Biochemist: A glutamate sits on a strand of our target, with a glutamine two places before it and a tryptophan two places after. The protein is a DUF3047 domain-containing protein from unclassified Elusimicrobiota, and the binder is a nanobody.

Target sequence: MFLLMGAMSGLLFFPPAKASAQNMTLLPSAPVLEPGGLPKGWEPLTFRKIKRHTVYEWSGQDRAVHAVSSASASGLIYRLDRDVATAPVLRWRWRVSHTIAKGNEKSKAGDDYAARVYVTFKYDPAKAGGGTRFKYGLVKKLYGEYPPHSGINYIWANRLPKGESTPNAYTDRLKMVAVRSGDAEAGRWVAEERNILEDYRKLYNEEPPPLAGIAIMTDTDNTGSQAEAWYADIELRATP

Starting nanobody: EVQLVESGGGLVQAGGSLRLSCVASGITSDDFFLAWYRQPPGNERDWVATISNEYISYADSVKGRFTVSRDNAKNTLYLQMNSLEPEDTATYYCWDIPNRIWGQGTLVTVSS

The two are predicted to dock like this:
């Protein structure tokens, strides 16, 4: 009749084995490839008005996704829906052929990068004001999904010095963070580690919405340039 | 319309050399952005090298052994392959990156 289960003072607190507490490998060194040759979980991210797409292929020799861009723009996205705090440390490795000589982080005409890792945060219509709901609702009707609430682009910068950040040239809802800059390290594999929860708080001075996806993008469509990048070993971790 | 025709494949002993050609029609020297890929028997297609007007790049597995070059007058891309190993055995393809067009391939067999 009574609270026998609730009377157990030993409500044992199991270590989290749930997805919210666990590390997650998004791009392993030996992924399962889907039909069409892309690593499992990664799908094309295209833009309606951009017809020339960057070529993304798995390179078994490099154990990496190889991106080749020629006056083109598209990405690959791994879609997520999770609290950022469960595994806030994003790690990856990348290599670029060179940076975009005509690129400029502060201009629309120069908004091209040999490599970027794009972190997107989920839009929630229930938490938005009426004007925002209307605008985002129109975008969903036209394009089939809501835009992200906000984003962080970790860039291999053309001009922005390493360690600096700036709003994207198209929108304040996207912050560009230069984790590498210029050609000094081009052609070499480098590893990155970012706490995206701490970065979000610093960049936006607020708590992030849930994580909606991680994308890789190599794009040259604004400058008409040519570039390559390699992306490897992408993971989310609870701790460094 | 872009067309790519590879040639120069054949049988070669390990340690040997071979030069492949890709004749590209329908492109100009200003638009030259091509790659070599290879497909080992029973495996996926692997990137080998890229050449553009801005840069040249190589897969790590072929650096120092393979060299790409171009002849603008003939609209031809070359792949010079030296110090060949049995693992280099594959069908080699030319790829036009902007137009997303494959050639038909040329077979290279490296015997031990």
């Amino acid at each position: 009749m009574f609270l026998l289960m609730g009377a157990m003072s030993g409500l044992l607190f199991f270590p989290p084995a749930k997805a919210s507490a666990q590390n997650m490998t998004l791009l392993p060194s030996a992924p399962v490839l889907e039909p069409g040759g892309l690593p499992k979980g990664w799908e094309p991210l295209t833009f309606r008005k951009i017809k020339r797409h960057t070529v993304y292929e798995w390179s078994g020799q490099d154990r990496a996704v190889h991106a080749v861009s020629s006056a083109s723009a598209s990405g690959l996205i791994y879609r997520l829906d999770r609290d950022v705090a469960t595994a806030p440390v994003l790690r990856w490795r990348w290599r670029v052929s060179h940076t975009i000589a005509k690129g400029n982080e502060k201009s629309k005409a120069g908004d091209d990068y040999a490599a970027r890792v794009y972190v997107t945060f989920k839009y929630d219509p229930a938490k938005a004001g009426g004007g925002t709901r209307f605008k985002y609702g129109l975008v969903k009707k036209l394009y089939g999904e809501y835009p992200p609430h906000s984003g962080i682009n970790y860039i291999w910068a053309n001009r922005l010095p390493k360690g600096e950040s700036t709003p994207n040239a198209y929108t304040d809802r996207l912050k560009m963070v230069a984790v590498r800059s210029g050609d000094a390290e081009a052609g070499r594999w480098v590893a990155e580690e970012r706490n995206i929860l701490e970065d979000y708080r610093k960049l936006y001075n607020e708590e992030p919405p849930p994580l909606a996806g991680i994308a890789i993008m190599t794009d040259t469509d604004n400058t008409g340039s040519q570039a390559e990048a390699w992306y490897a070993d992408i993971e989310l971790r609870a701790t460094p | 319309e872009v067309q790519l025709v590879e040639s120069g494949g054949g049988l070669v002993q390990a340690g040997g050399s071979l030069r492949l050609s890709c004749v590209a029609s329908g492109i100009t020297s200003d638009d030259f952005f091509l790659a070599w890929y290879r497909q080992p028997p029973g495996n996926e297609r692997d990137w080998v090298a890229t050449i553009s007007n801005e840069y040249i790049s190589y897969a790590d597995s072929v650096k120092g052994r393979f060299t790409v070059s171009r002849d603008n007058a003939k609209n031809t891309l070359y792949l010079q392959m030296n110090s060949l190993e049995p693992e280099d055995t594959a069908t080699y393809y030319c790829w036009d990156i902007p137009n997303r067009i494959w050639g038909q391939g040329t077979l290279v067999t490296v015997s031990s």

Structural biologist: All the structures and binding effects we discuss are computed, not measured. Numbering runs sequentially along each chain, without an antibody scheme. Each variant is compared with the parent sequence, the best design so far, and its edits carry forward only if it does better.

Biochemist: Is the variant with S52W and E54D, both in CDR2, a stronger binder than the start?

Structural biologist: No, it is predicted to be weaker. The edits add a bulky ring and shorten an acid, but neither design docks reliably, so contacts offer no explanation.

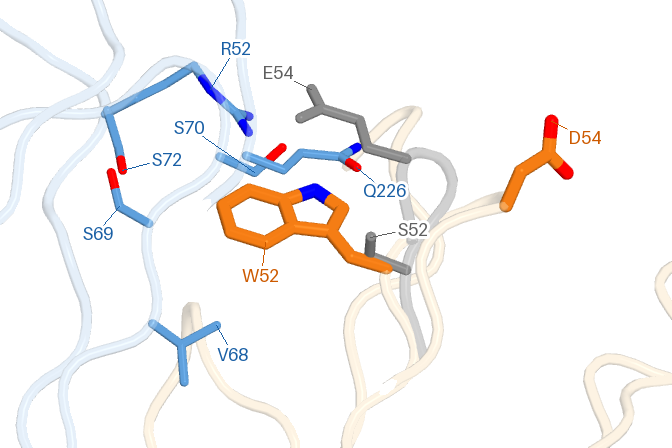
S52W and E54D near target Arg52, Val68 and Gln226, with old side chains gray, new ones orange and target residues blue. Only one of the repeated predictions is pictured each time, with dashes for its possible hydrogen bonds; a bond that most other predictions lack is treated as absent in the text.

Biochemist: Would S52N with Y55G be a step backward?

Structural biologist: Yes, predicted binding worsens. CDR2 gains an amide and loses an aromatic ring, again with no dependable pose to interpret.

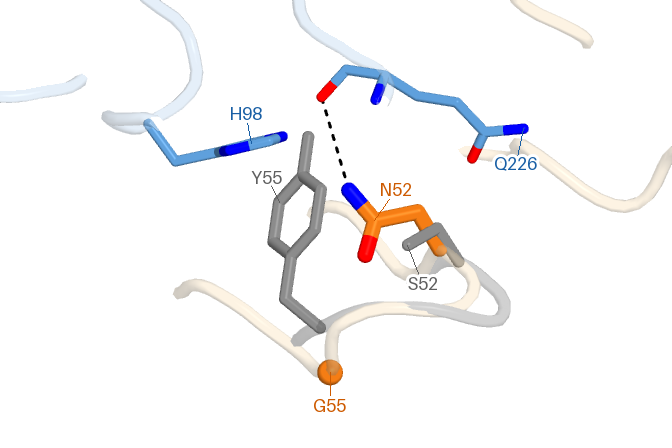
S52N and Y55G near target His98 and Gln226.

Biochemist: I'm worried S57A might wreck binding. Should I be?

Structural biologist: No, it is expected to enhance binding greatly, and it joins the parent sequence. Removing this CDR2 hydroxyl gives the nanobody a well-defined pose. Ala57 makes no consistent contact with the target, so the benefit may be indirect, perhaps through the shape of the loop.

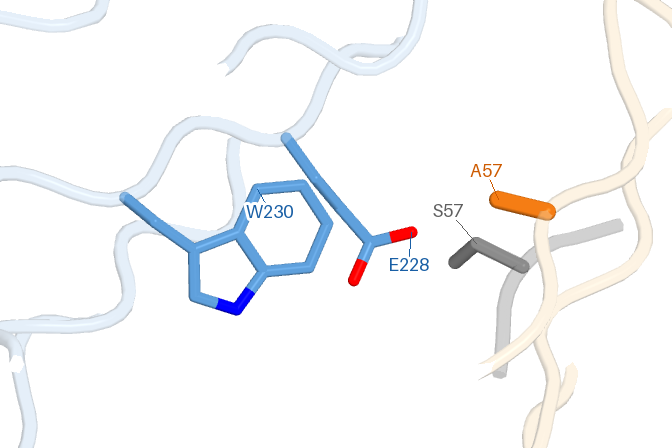
S57A with target Glu228 and Trp230.

Biochemist: Does the variant with S29D and I97P bind more strongly than the parent sequence?

Structural biologist: Yes, it is modelled as stronger, and both edits stay. Position 29 in CDR1 has no lasting contact before or after. In CDR3, Ile97 rests against target Val68, while Pro97 reaches both Val55 and Val68, a plausible fit for a compact nonpolar ring. Binder Phe33 also gains packing against target Glu228, and framework Tyr37 now meets target Glu57 and hydrogen-bonds to His66. Proline looks the likelier contributor, but neither edit is tested alone.

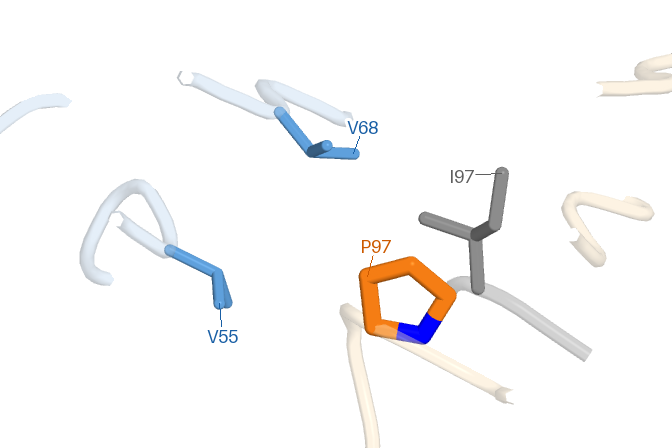
I97P with target Val55 and Val68.

Biochemist: Would D31F with T50H set this binder back?

Structural biologist: Yes, computed binding worsens sharply, and the pose becomes uncertain. Asp31 in CDR1 only grazes target Gln226, but Thr50 in CDR2 packs against target Glu228 and hydrogen-bonds to it. Histidine may be too large there, though the new phenylalanine could also be responsible.

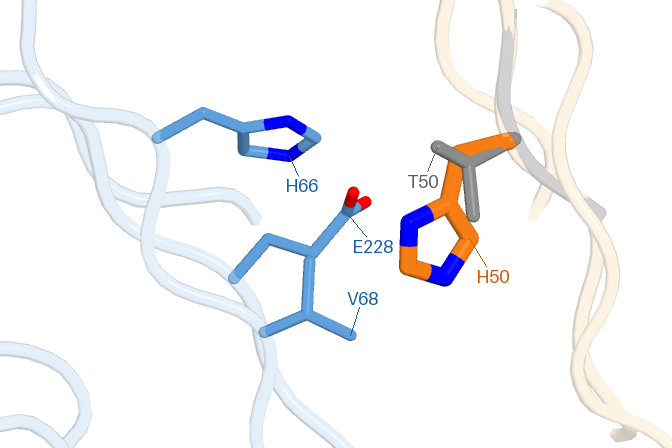
T50H overlaid on the earlier pose, with target His66, Val68 and Glu228.

Biochemist: Should I worry that Y55W might ruin binding?

Structural biologist: Yes, binding is predicted to be far worse. Binder Tyr55 lies against target Ser97, His98, Gln226, Ala227 and Glu228, and hydrogen-bonds to that glutamate. With tryptophan, no reliable pose remains. An aromatic ring alone seems insufficient, and tyrosine's size and hydroxyl probably both matter.

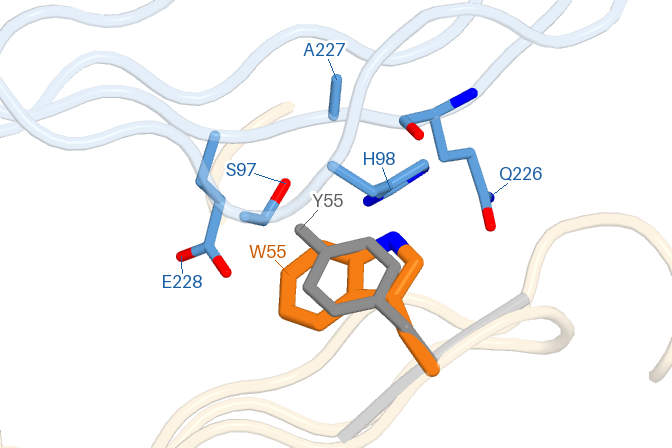
Y55W overlaid on the earlier pose, with target Ser97, His98 and Glu228.

Biochemist: Is the variant with E54D and Y55G a stronger binder?

Structural biologist: No, it is predicted to be much weaker, with no settled placement. Binder Glu54 packs against target Ser225 and Gln226 and hydrogen-bonds to the Gln226 backbone. Aspartate may fall short of that bond, while glycine removes the neighbouring tyrosine's whole side chain.

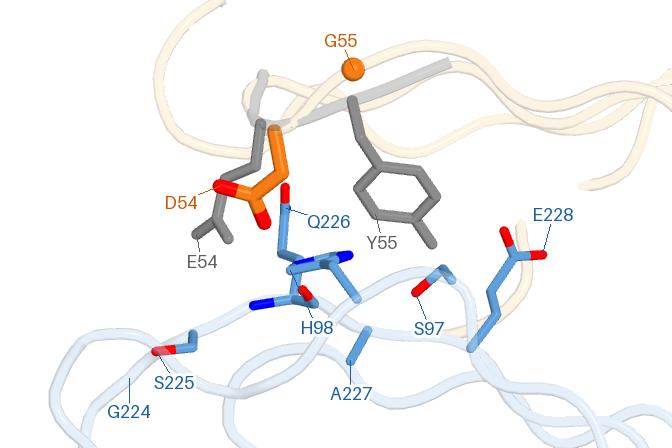
E54D and Y55G overlaid on the earlier pose, with target His98, Ser225, Gln226 and Glu228.

Biochemist: Would L34M with S52N be a step backward?

Structural biologist: No, it is a predicted step forward, and both enter the parent sequence. Position 34 in CDR1 has no regular target partner either way. Binder Ser52 hydrogen-bonds to target Gln226, whereas Asn52 packs against it. Hydrogen bonds also appear from the binder's Asn53 backbone to target Gln226, and from binder Tyr55 to the target's Glu228 backbone. CDR2 may be seated better, though either edit could be the cause. The earlier loss involving S52N comes with Y55G and a different background.

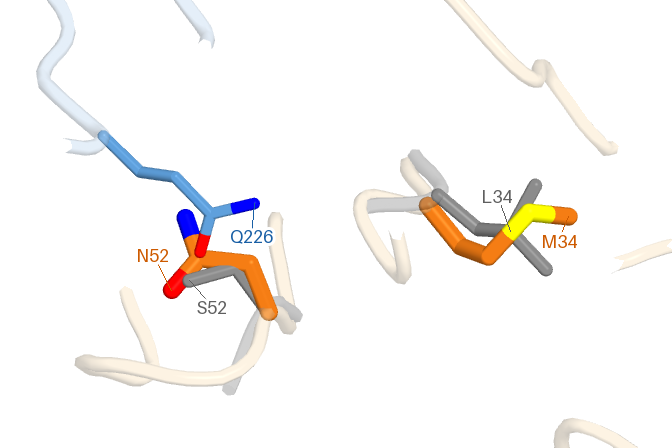
S52N and L34M with target Gln226.

Biochemist: I'm concerned F32L with Y55R might spoil binding. Should I be?

Structural biologist: Yes, modelled binding falls steeply, and the nanobody shifts. The backbone of binder Phe32 hydrogen-bonds to target Gln226, which Leu32 merely brushes. Arg55 gives up the tyrosine's hold on target Glu228, instead lying against His98 and Ala101 and forming a salt bridge with Asp183. Framework Glu44 and Trp47 find new packing, but Tyr37 loses target Glu57 and His66, and Glu44 loses its bond to target Trp58. The new contacts apparently cannot repay those losses.

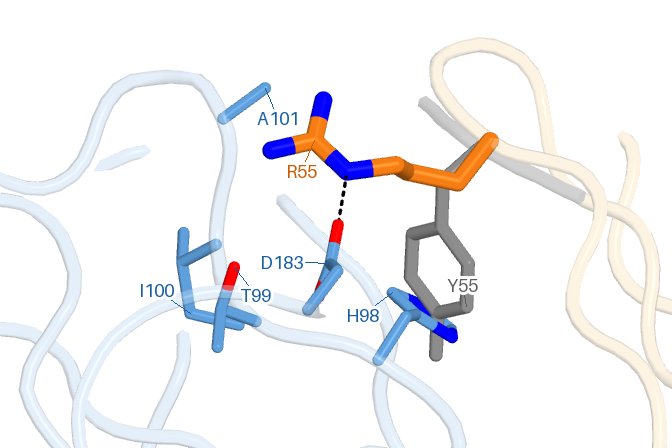
Y55R with the old binder overlaid on the new pose, beside target His98, Ala101 and Asp183.

Biochemist: Is the Y55V variant stronger than the parent sequence?

Structural biologist: No, it is computed to be far weaker and cannot be placed with confidence. Valine is hydrophobic, but it is probably too short to span target His98 and Glu228, and its side chain cannot hydrogen-bond.

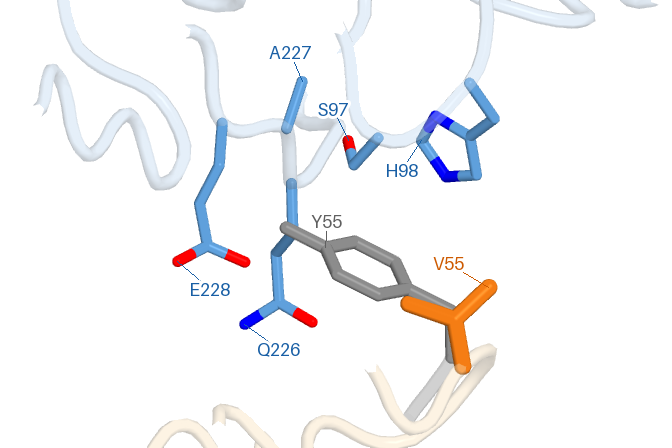
Y55V overlaid on the earlier pose, with target His98, Ala227 and Glu228.

Biochemist: Would Y58P with P98R cost us ground?

Structural biologist: Yes, predicted binding drops heavily, leaving no clear pose. Tyr58 in CDR2 has no persistent contact, and Pro98 in CDR3 only skims target Arg52 and Ser70, so lost contacts explain little. The new proline might distort the backbone, or the new arginine might repel target Arg52.

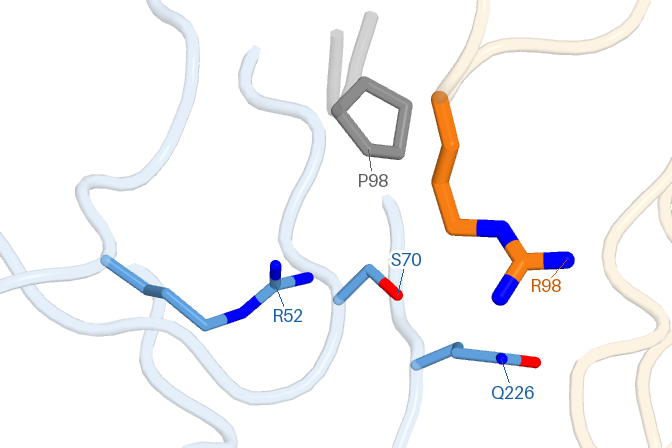
P98R with target Arg52, Ser70 and Gln226.

Biochemist: I'm worried D31Y might wreck binding. Should I be?

Structural biologist: Yes, binding is predicted to worsen greatly, and docking becomes unreliable. Binder Asp31 touches target Arg52 and Gln226 only lightly, yet this edit alone does the damage. Its negative charge may complement the arginine, or there may be no room for a ring. Both ideas also fit the variant containing D31F.

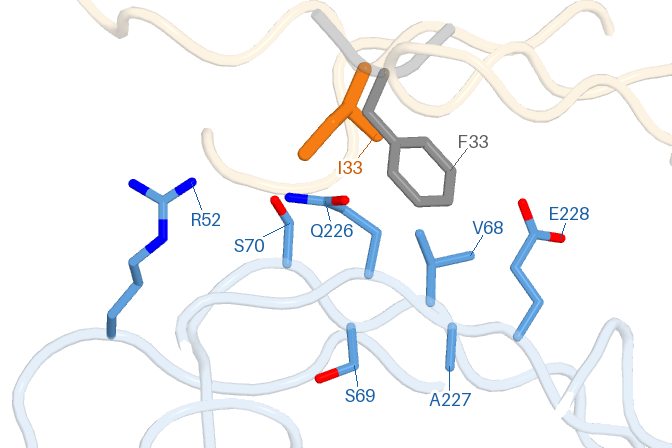
F33I, an edit taken up next, with target Val68, Gln226 and Glu228.

Biochemist: Does F33I with E54D make a stronger binder?

Structural biologist: No, it is predicted to make a much weaker one, without a trustworthy pose. Phe33 in CDR1 spans target Val68, Gln226 and Glu228, a surface that branched isoleucine may cover poorly. Binder Glu54 now hydrogen-bonds to target His98 as well as the Gln226 backbone, so shortening it could also hurt.

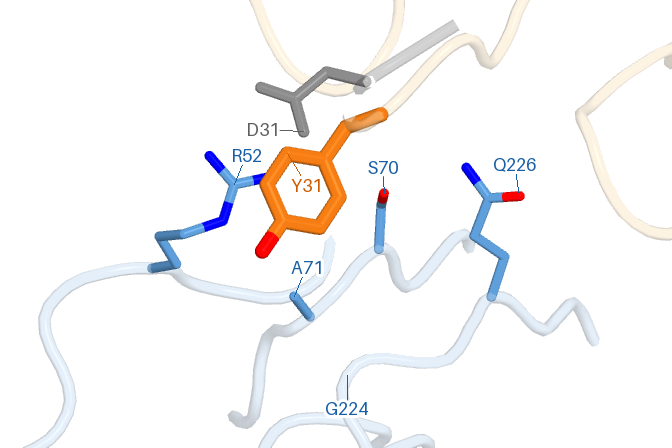
D31Y, the preceding edit, with target Arg52, Ser70 and Gln226.

Biochemist: Would F32W with P97W be a step backward?

Structural biologist: Yes, a large one in the predictions, and the pose is unresolved. Tryptophan at binder position 97 may crowd target Val55 and Val68, where proline fits. At position 32, extra bulk could displace the backbone that bonds to target Gln226.

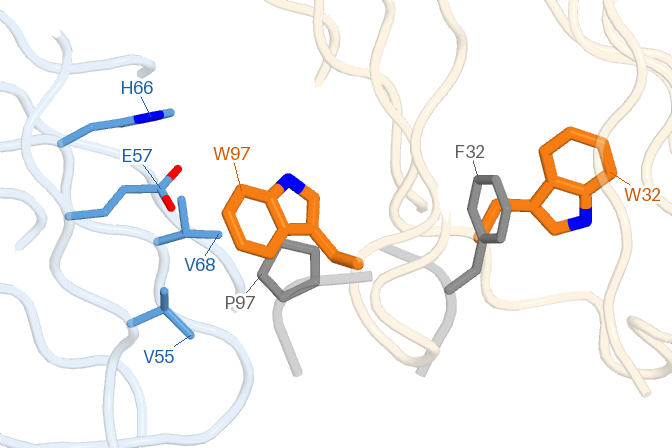
P97W and F32W with target Val55, Glu57, His66 and Val68.

Biochemist: Should I fear for binding with E54D and Y55G on the current parent sequence?

Structural biologist: Yes, it is again predicted to be far worse, with no convincing pose. The pair threatens binder Glu54's bonds to target His98 and Gln226, and removes the tyrosine that bonds to both the side chain and backbone of target Glu228. Met34 and Asn52 in the binder do not rescue it.

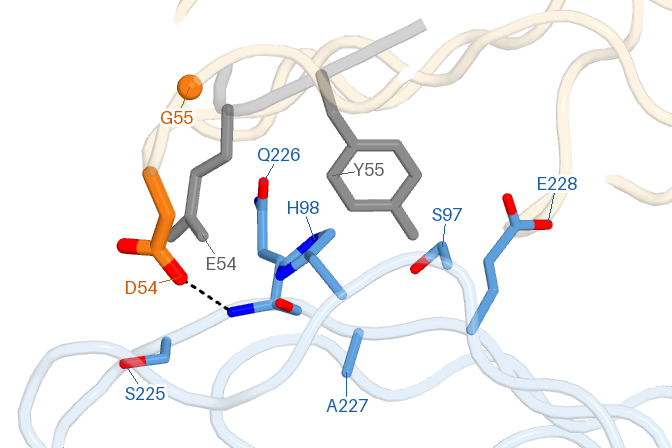
E54D and Y55G with target His98, Ser225, Gln226 and Glu228.

Biochemist: Is the variant with T50Y and E54S a stronger binder?

Structural biologist: No, it is modelled as far weaker, and its placement is doubtful. Tyrosine keeps a hydroxyl but holds it much farther out than threonine, probably spoiling the fit against target Glu228. Serine lacks the reach and charge of binder Glu54. Either change could account for the loss.

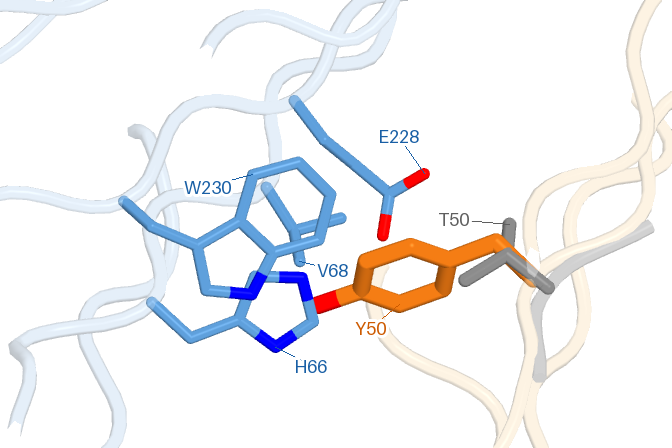
T50Y overlaid on the earlier pose, with target His66, Glu228 and Trp230.

Biochemist: Would F32L with F33Y set the binder back?

Structural biologist: Yes, expected binding worsens severely, and no firm pose emerges. Leucine might disturb the CDR1 backbone bond to target Gln226, while the added hydroxyl may fit badly where binder Phe33 meets target Val68, Gln226 and Glu228.

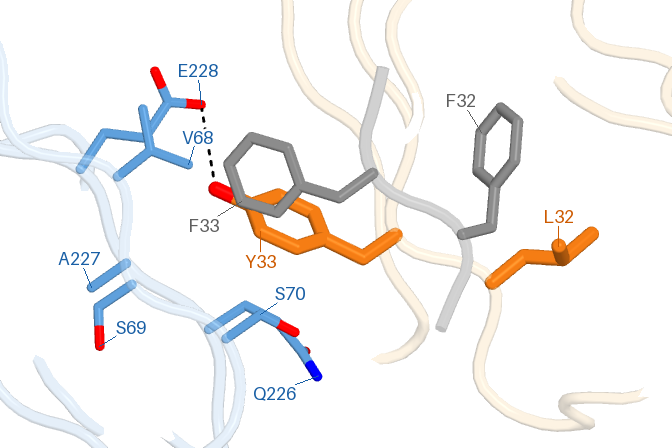
F33Y and F32L with target Val68, Gln226 and Glu228.

Biochemist: Which design comes out best overall?

Structural biologist: The one carrying S29D, L34M, S52N, S57A and I97P. It has a confidently modelled interface and is predicted to bind far better than the start.

Final nanobody: EVQLVESGGGLVQAGGSLRLSCVASGITDDDFFMAWYRQPPGNERDWVATINNEYIAYADSVKGRFTVSRDNAKNTLYLQMNSLEPEDTATYYCWDPPNRIWGQGTLVTVSS

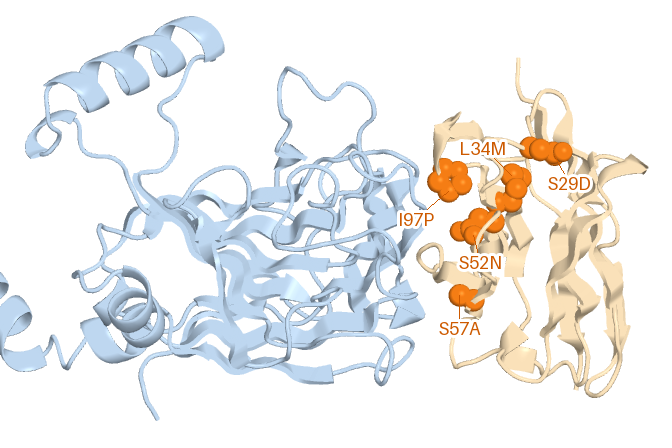
The whole final complex, with the target pale blue, the binder pale orange and side chains that differ from the start as orange spheres.

Biochemist: So what does this target want from a binder?

Structural biologist: The predictions favor a close fit around target Gln226 and Glu228. On the binder, that means tyrosine at 55 for packing and hydrogen bonds, supported by a long acid at 54, a small hydroxyl-bearing residue at 50, phenylalanine at 33 and asparagine at 52. Binder Trp95 and compact Pro97 cover target Val55 and Val68, while framework Tyr37 and residues 44 to 47 engage target residues 57 to 61, His66 and Trp230. Alanine is strongly preferred to serine at binder position 57, despite lacking a stable contact.

The clearest things to avoid are replacing binder Tyr55 and putting tyrosine at 31. The predictions also disfavor large rings at 50 or 97, shorter side chains at 54 and changes to Phe32 or Phe33, though that evidence comes only from paired edits.